Fitting an antibody to the strands of a HicA toxin

Exposed β-strands pose a mixed chemical problem: greasy and aromatic side chains lie among charged ones, and polar backbone groups need new partners if they are shielded from water. The target here was a type II toxin-antitoxin system HicA family toxin from Bacteroidaceae, and the binder was an antibody Fv. Nothing was measured, and all structures and effects on binding were computed predictions.

Target sequence: MILIFVSLRRGSSVLHNFFVKLLKRKEAGVKYNELERLLKKAGCKLVDDGGRHPTWFSPKTGKHFQTSHHKSEEVKPGTLKSIKRDAGID

Starting Fv: VH: QVQLVQSGPEVKKPGASVKVSCKASGYISTNPYISWVRQAPGQGLEWLGWINLNSGSTNYAQKFQGRVTMTTDTSTSTASMELRSLRSDDTAVYYCARGYKFPFGGSDKPSFTFMSPWGQGTLVTVSS VL: DIQMTQSPVSLSASVGDRVTITCRASQSIRKSLNWYQQKPGRAPKLLIYYAHVLQTGGPSRFSGRGSETEFSLTISSLQPEDFATYYCQQGRSDPATFGQGTKLEIK

In silico complex, binder last:
Amino acid sequence: MILIFVSLRRGSSVLHNFFVKLLKRKEAGVKYNELERLLKKAGCKLVDDGGRHPTWFSPKTGKHFQTSHHKSEEVKPGTLKSIKRDAGID
Amino acid sequence: QVQLVQSGPEVKKPGASVKVSCKASGYISTNPYISWVRQAPGQGLEWLGWINLNSGSTNYAQKFQGRVTMTTDTSTSTASMELRSLRSDDTAVYYCARGYKFPFGGSDKPSFTFMSPWGQGTLVTVSS
Amino acid sequence: DIQMTQSPVSLSASVGDRVTITCRASQSIRKSLNWYQQKPGRAPKLLIYYAHVLQTGGPSRFSGRGSETEFSLTISSLQPEDFATYYCQQGRSDPATFGQGTKLEIK
């Protein structure tokens, strides 16, 4: 329902940035494909996609961390919090 | 971002020692490694070792074991490299660089993956 | 120790050319291969890490490929500022080792 009250300007980066802000605030219900969008926006780089788990690097924090090849699965809340911290997303 | 500023050039005689310092500005709380790399005139790059800024742990290239000492001063965010018993073939530009380490393939042992940023370099000239 | 062999040692090219530099490791380093650019009188600058990841702010005309023992750096359309020496470096194990460098000169 919150999205209904966002500005109706079409093709605007304001709407895209509002979506990114909403994803940043979520503590649960974030899927791995949505998390990857946040990681890319935050400047994180996918460094190894061929291993058991995709490996990312955050230039901001200097840390590597892992996500999942299962893009549509929900990220467990504790895992989401840990990845946001390692990526430099608070 | 992190910036690395090195001490000025040095001229030494054979048999002397030299100490090059490397001050980090900016925050290095994670991956707190400084590597030292040298480049003789017209030559390629040669790694000397690394130091962990937080723990003081080091790993030296075998070629420099016994001649090199790397230290850190956390109160000034400064790493130092001392090379002893200098020879004319130690004439080189000495660089410090921030190293990023990442365990690979399930290993817990740190491995050195890449270096960024680099200091501006310190020319050390050894001549009689 | 892991030896890194670059080729060519030097290369002459014109602005706008496509240039490829290769790097071979004496044993598998998976994707732990980095590329540095160095201009005369300056420190090396990280260009590509993990074989293919362009450093933040790096020009998109640079790309890296390869895995295991065979790697390449490609410049799709050479610019005047790209004339420099390029080094590969393996980051798989200590000691870090570098290729001997490739000097890219203006034709």

Numbering runs sequentially along each chain. H: and L: mark the antibody's heavy and light chains, and residues without a prefix belong to the target. At the start, H:Tyr100, H:Phe114 and L:Tyr49 surrounded Phe57, H:Phe102 lay against Thr55 and His64, and L:Arg30 formed a salt bridge with Asp48. Each mutant was made from the running best and compared with it.

H:G105R + L:H52R + L:V53F was predicted to favor binding and became the running best. In CDR-L2, L:Val53 had reached only Lys45, whereas the phenylalanine also covered Leu46 and Val47. L:Arg52 turned the histidine's glancing contact into a hydrogen bond with the Leu46 backbone, while H:Arg105 merely brushed Gln66, and the pose shifted. Fuller coverage of this strand plausibly helped, though the individual contributions were not separated.

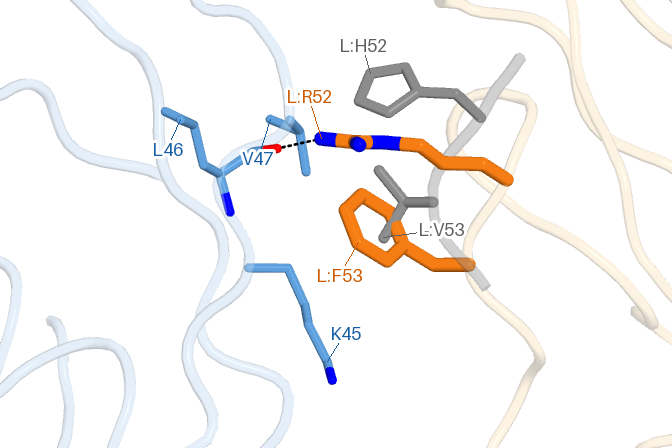
L:V53F and L:H52R beside target Lys45, Leu46 and Val47, with old side chains gray, new ones orange and target residues blue. The close-ups each come from a single predicted structure, whose polar contacts are dashed; some don't hold up in repeat predictions, and the text doesn't count them.

The binder with H:N31G + H:F114I + L:Y49L was a far weaker predicted hit than the running best. H:Asn31 had hydrogen-bonded to the Gly62 backbone, and both replaced rings had rested against Phe57. The mutant could not be placed reliably on the target. Branched aliphatic side chains may have been poor substitutes for flat rings around Phe57.

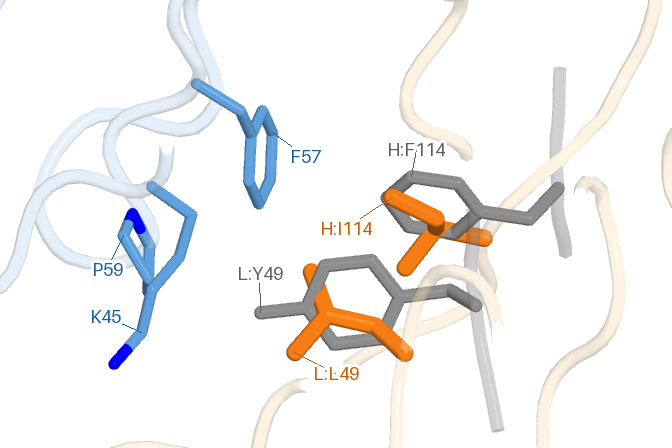
L:Y49L and H:F114I near target Lys45, Phe57 and Pro59.

For L:F53D, the computed verdict was a severely impaired binder. The ring covering Lys45, Leu46 and Val47 was gone, and no trustworthy arrangement emerged. Although aspartate might seem a natural partner for lysine, this single mutation suggested that the patch preferred nonpolar cover, to which the lysine's hydrocarbon stem could contribute.

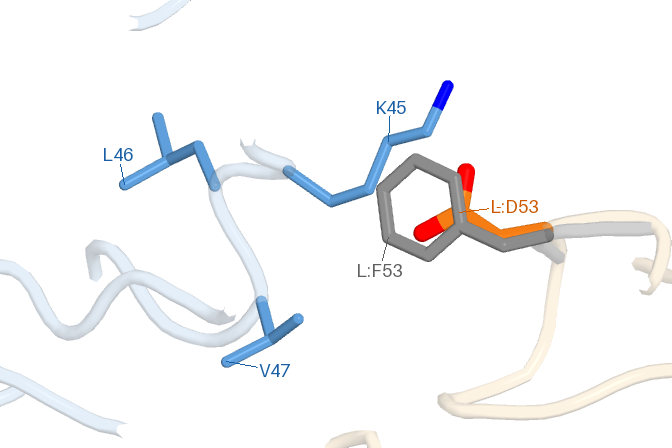
L:F53D, laid onto the earlier design's pose, beside target Lys45, Leu46 and Val47.

H:Y100F + L:Y49S + L:F53L was modelled as strongly unfavorable. It took the hydroxyl from H:Tyr100, which touched Phe57 and Gly62, removed another ring beside Phe57, and shrank the cover over Lys45 to Val47. With no dependable model of the complex, the loss of aromatic surface was only a likely explanation.

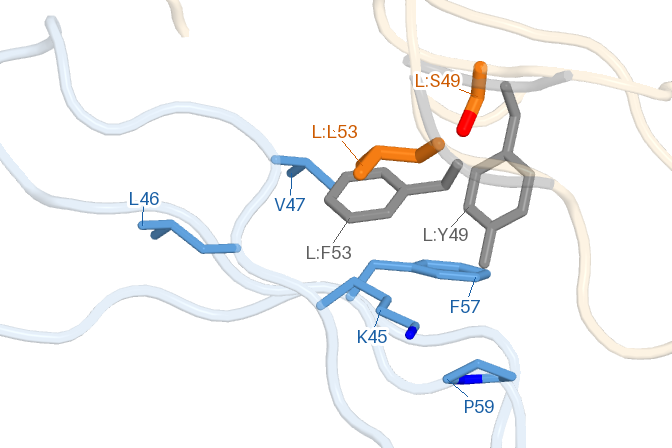
L:F53L and L:Y49S with target Lys45, Leu46, Val47, Phe57 and Pro59.

With H:T113Y, the binder was predicted to be weaker than the running best. The CDR-H3 threonine had grazed His64, but the larger tyrosine found no lasting partner. The pose moved, and L:Tyr50 traded its hydrogen bond to His64 for one to the Val47 backbone. The added bulk apparently disturbed the fit without supplying a contact.

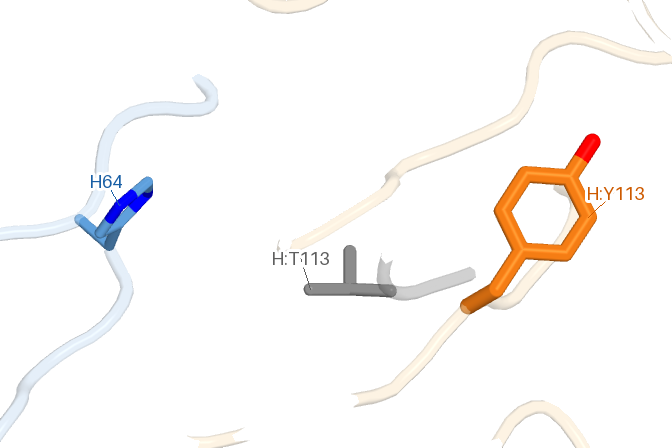
H:T113Y beside target His64.

The H:T30P + H:S107A variant was judged an improved binder in the model and was carried forward. In CDR-H1, the threonine had hydrogen-bonded to the Thr61 backbone and touched Lys63. Proline gave up that bond but nestled against both residues, and may have stiffened the loop. Neither serine nor alanine at H:107 held a contact.

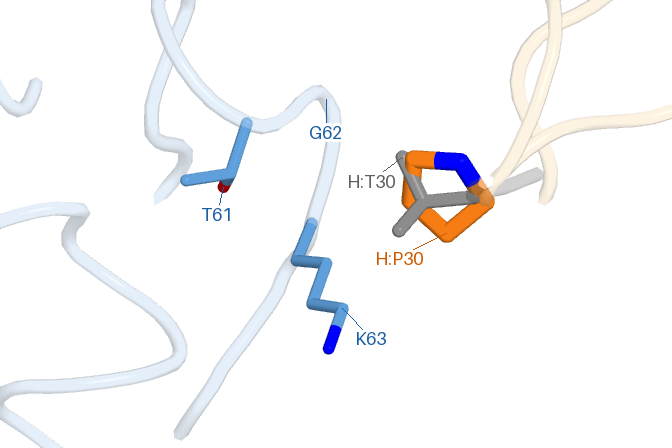
H:T30P near target Thr61, Gly62 and Lys63.

H:P30I + H:N31D + H:Y100W had a strongly unfavorable predicted effect. It replaced the new proline, the asparagine bonded to Gly62, and the tyrosine against Phe57 and Gly62. The binding mode became uncertain. Tryptophan may have been too large for its place, but any of the mutations could have contributed.

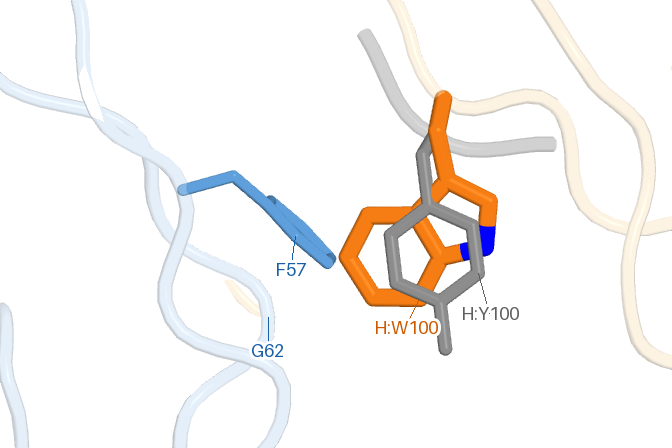
H:Y100W beside target Phe57 and Gly62.

The mutant H:Y100V + L:R30F + L:R52K was expected to bind more weakly than the running best. Valine still reached Phe57 but not Gly62, phenylalanine forfeited the Asp48 salt bridge, and lysine did not reproduce arginine's hydrogen bond to Leu46. As the pose shifted, L:Phe53 also lost Leu46, and L:Tyr50 switched its hydrogen bond from His64 to Val47. These losses probably added up.

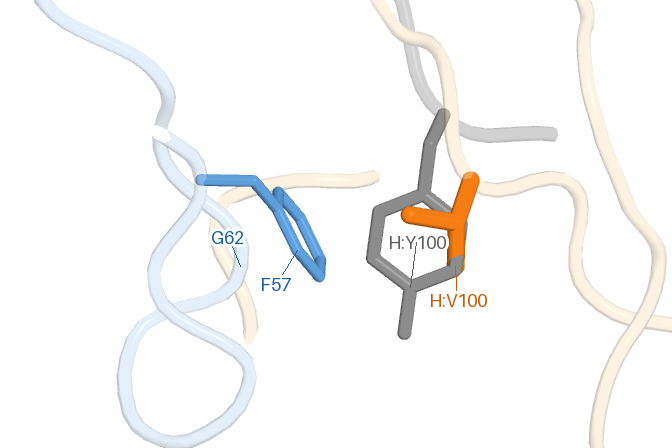
H:Y100V beside target Phe57 and Gly62.

H:K101P earned the verdict of a better predicted binder and became the running best. The CDR-H3 lysine had only skimmed His64, whereas the proline formed a backbone hydrogen bond to it. Because proline has no amide hydrogen, its carbonyl would be the acceptor, perhaps held in position by the ring's restraint on the loop.

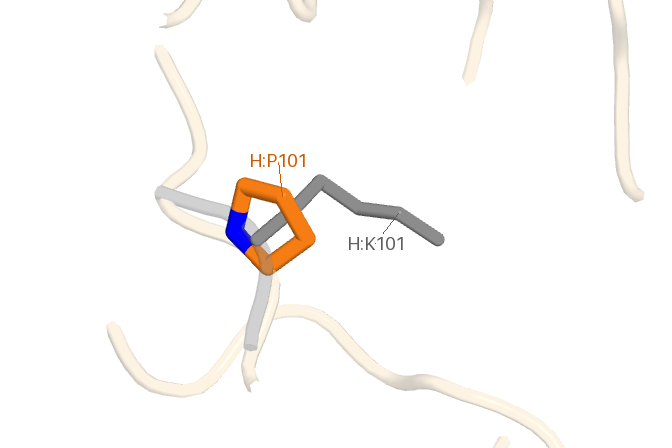
H:K101P, with no target residue close enough to be drawn.

H:N31D + H:F112I + L:K31T was computed to be favorable and was retained. In CDR-L1, threonine replaced the lysine's faint contact with Val47 by a hydrogen bond to its backbone. H:Asp31 lost the bond to Gly62, which was evidently dispensable here, and H:112 stayed clear of the target. Elsewhere, H:Pro103 left His64 and H:Arg105 came against the target's Arg52. The new hydrogen bond was a plausible source of the gain.

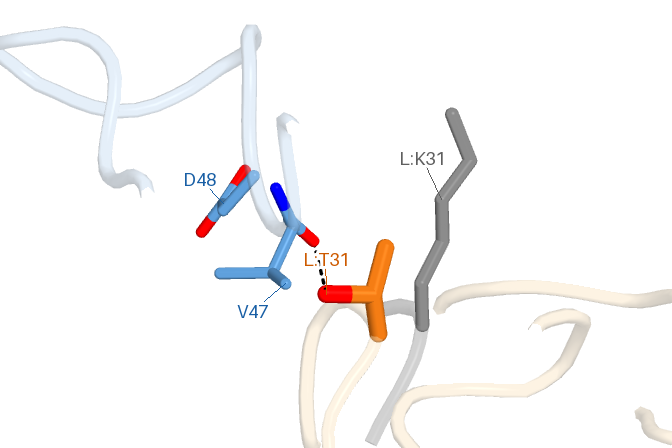
L:K31T near target Val47 and Asp48.

The binder carrying L:Y49L + L:Y50I fell far below the running best in predicted binding. The framework residue L:Tyr49 had lain against Phe57, while L:Tyr50 had touched Val47 and hydrogen-bonded to His64. The aliphatic replacements offered neither rings nor hydroxyls, which may explain why no credible complex was obtained.

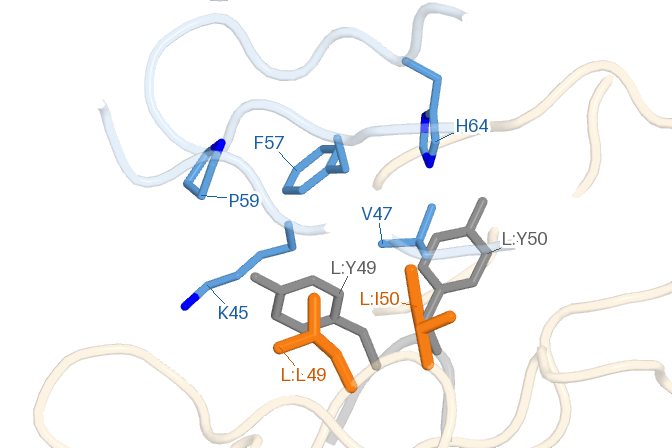
L:Y50I and L:Y49L with target Lys45, Val47, Phe57, Pro59 and His64.

For H:F104P, the model indicated an essentially equivalent binder, and the running best stood. Neither residue engaged the target consistently. H:Pro103 regained His64 and H:Arg105 moved away from the like-charged target Arg52, without evident net benefit.

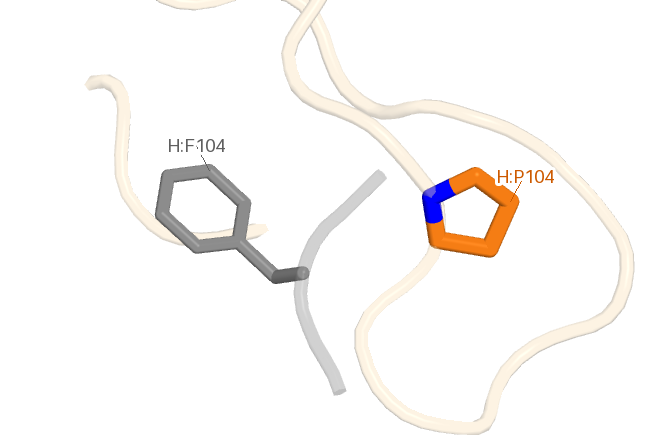
H:F104P, with the old binder laid onto the new pose and no target residue close enough to be drawn.

H:F102Y + H:R105N was favorable by prediction and was adopted. The tyrosine kept His64 but released Thr55, and the neutral asparagine, which made no stable contact, ended the close approach of positive charges at target Arg52. H:Pro103 returned to His64, and the previously idle H:Phe104 settled against Thr55, His64, Phe65 and Gln66. Relief of repulsion and repacking of the loop may both have helped.

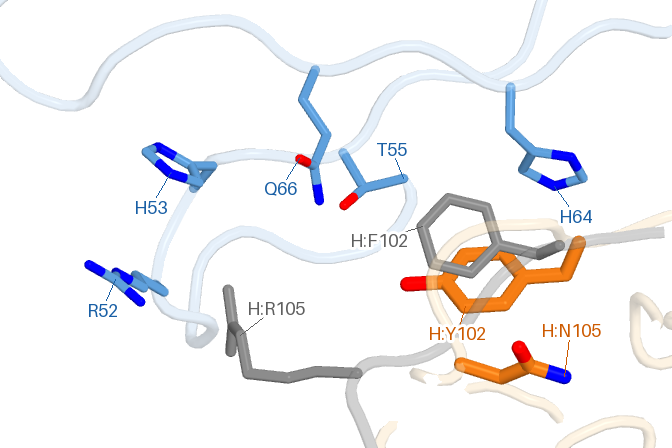
H:F102Y and H:R105N with target Arg52, His53, Thr55, His64 and Gln66.

With H:F104I + L:Y50E, the modelled hit was much weaker than the running best. Isoleucine held none of the phenylalanine's contacts. Glutamate still touched Val47 and hydrogen-bonded to His64, but no longer lay against the histidine. H:Tyr102 gained contact and a hydrogen bond with Thr55, which apparently could not compensate for the missing rings.

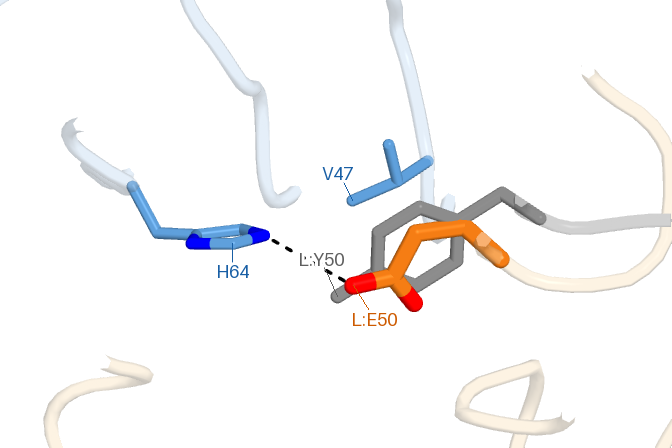
L:Y50E beside target Val47 and His64.

The computed verdict on H:Y102A + H:P103S was an impaired binder. Alanine still touched His64, but serine lost the proline's contact there, and H:Phe104 came away from Thr55, His64 and Phe65. A new salt bridge between L:Arg92 and Asp48 did not offset the losses. The replaced residues had probably helped to position their neighbor's ring.

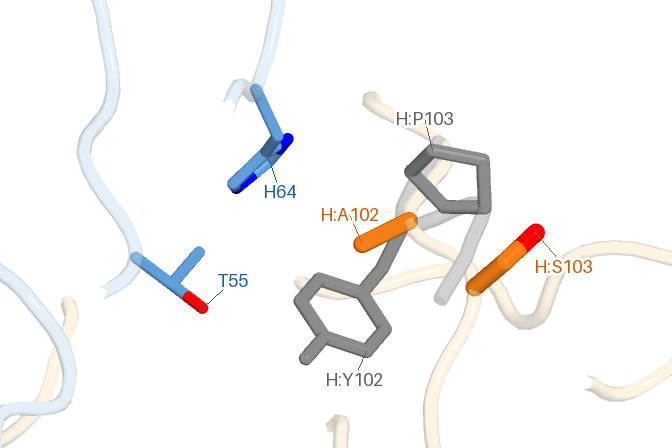
H:Y102A and H:P103S near target Thr55 and His64.

The best design overall therefore carried H:T30P + H:N31D + H:K101P + H:F102Y + H:R105N + H:S107A + H:F112I + L:K31T + L:H52R + L:V53F. It was predicted to bind far better than the starting Fv, with a confidently modelled interface.

Final Fv: VH: QVQLVQSGPEVKKPGASVKVSCKASGYISPDPYISWVRQAPGQGLEWLGWINLNSGSTNYAQKFQGRVTMTTDTSTSTASMELRSLRSDDTAVYYCARGYPYPFNGADKPSITFMSPWGQGTLVTVSS VL: DIQMTQSPVSLSASVGDRVTITCRASQSIRTSLNWYQQKPGRAPKLLIYYARFLQTGGPSRFSGRGSETEFSLTISSLQPEDFATYYCQQGRSDPATFGQGTKLEIK

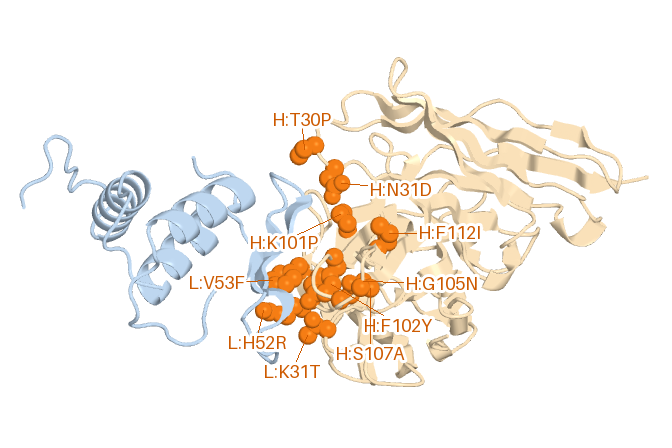
The final complex, with the target pale blue, the binder pale orange and side chains that differ from the start shown as orange spheres.

The predictions favored aromatic cover supported by hydrogen bonds to the target's backbone. L:Phe53 covered Lys45 to Val47, while H:Tyr100, H:Phe114 and L:Tyr49 enclosed Phe57. His64 was held by L:Tyr50 and the alternating prolines and aromatic rings from H:Pro101 to H:Phe104. L:Thr31 and L:Arg52 bonded to the backbone of Val47 and Leu46, and L:Arg30 supplied a positive partner for Asp48. The clearest things to avoid were aspartate at L:53 and tyrosine at H:113. Less certainly, since the mutations came in groups, the predictions also argued against replacing interface rings with aliphatic or small polar side chains, and against positive charge beside the target's Arg52.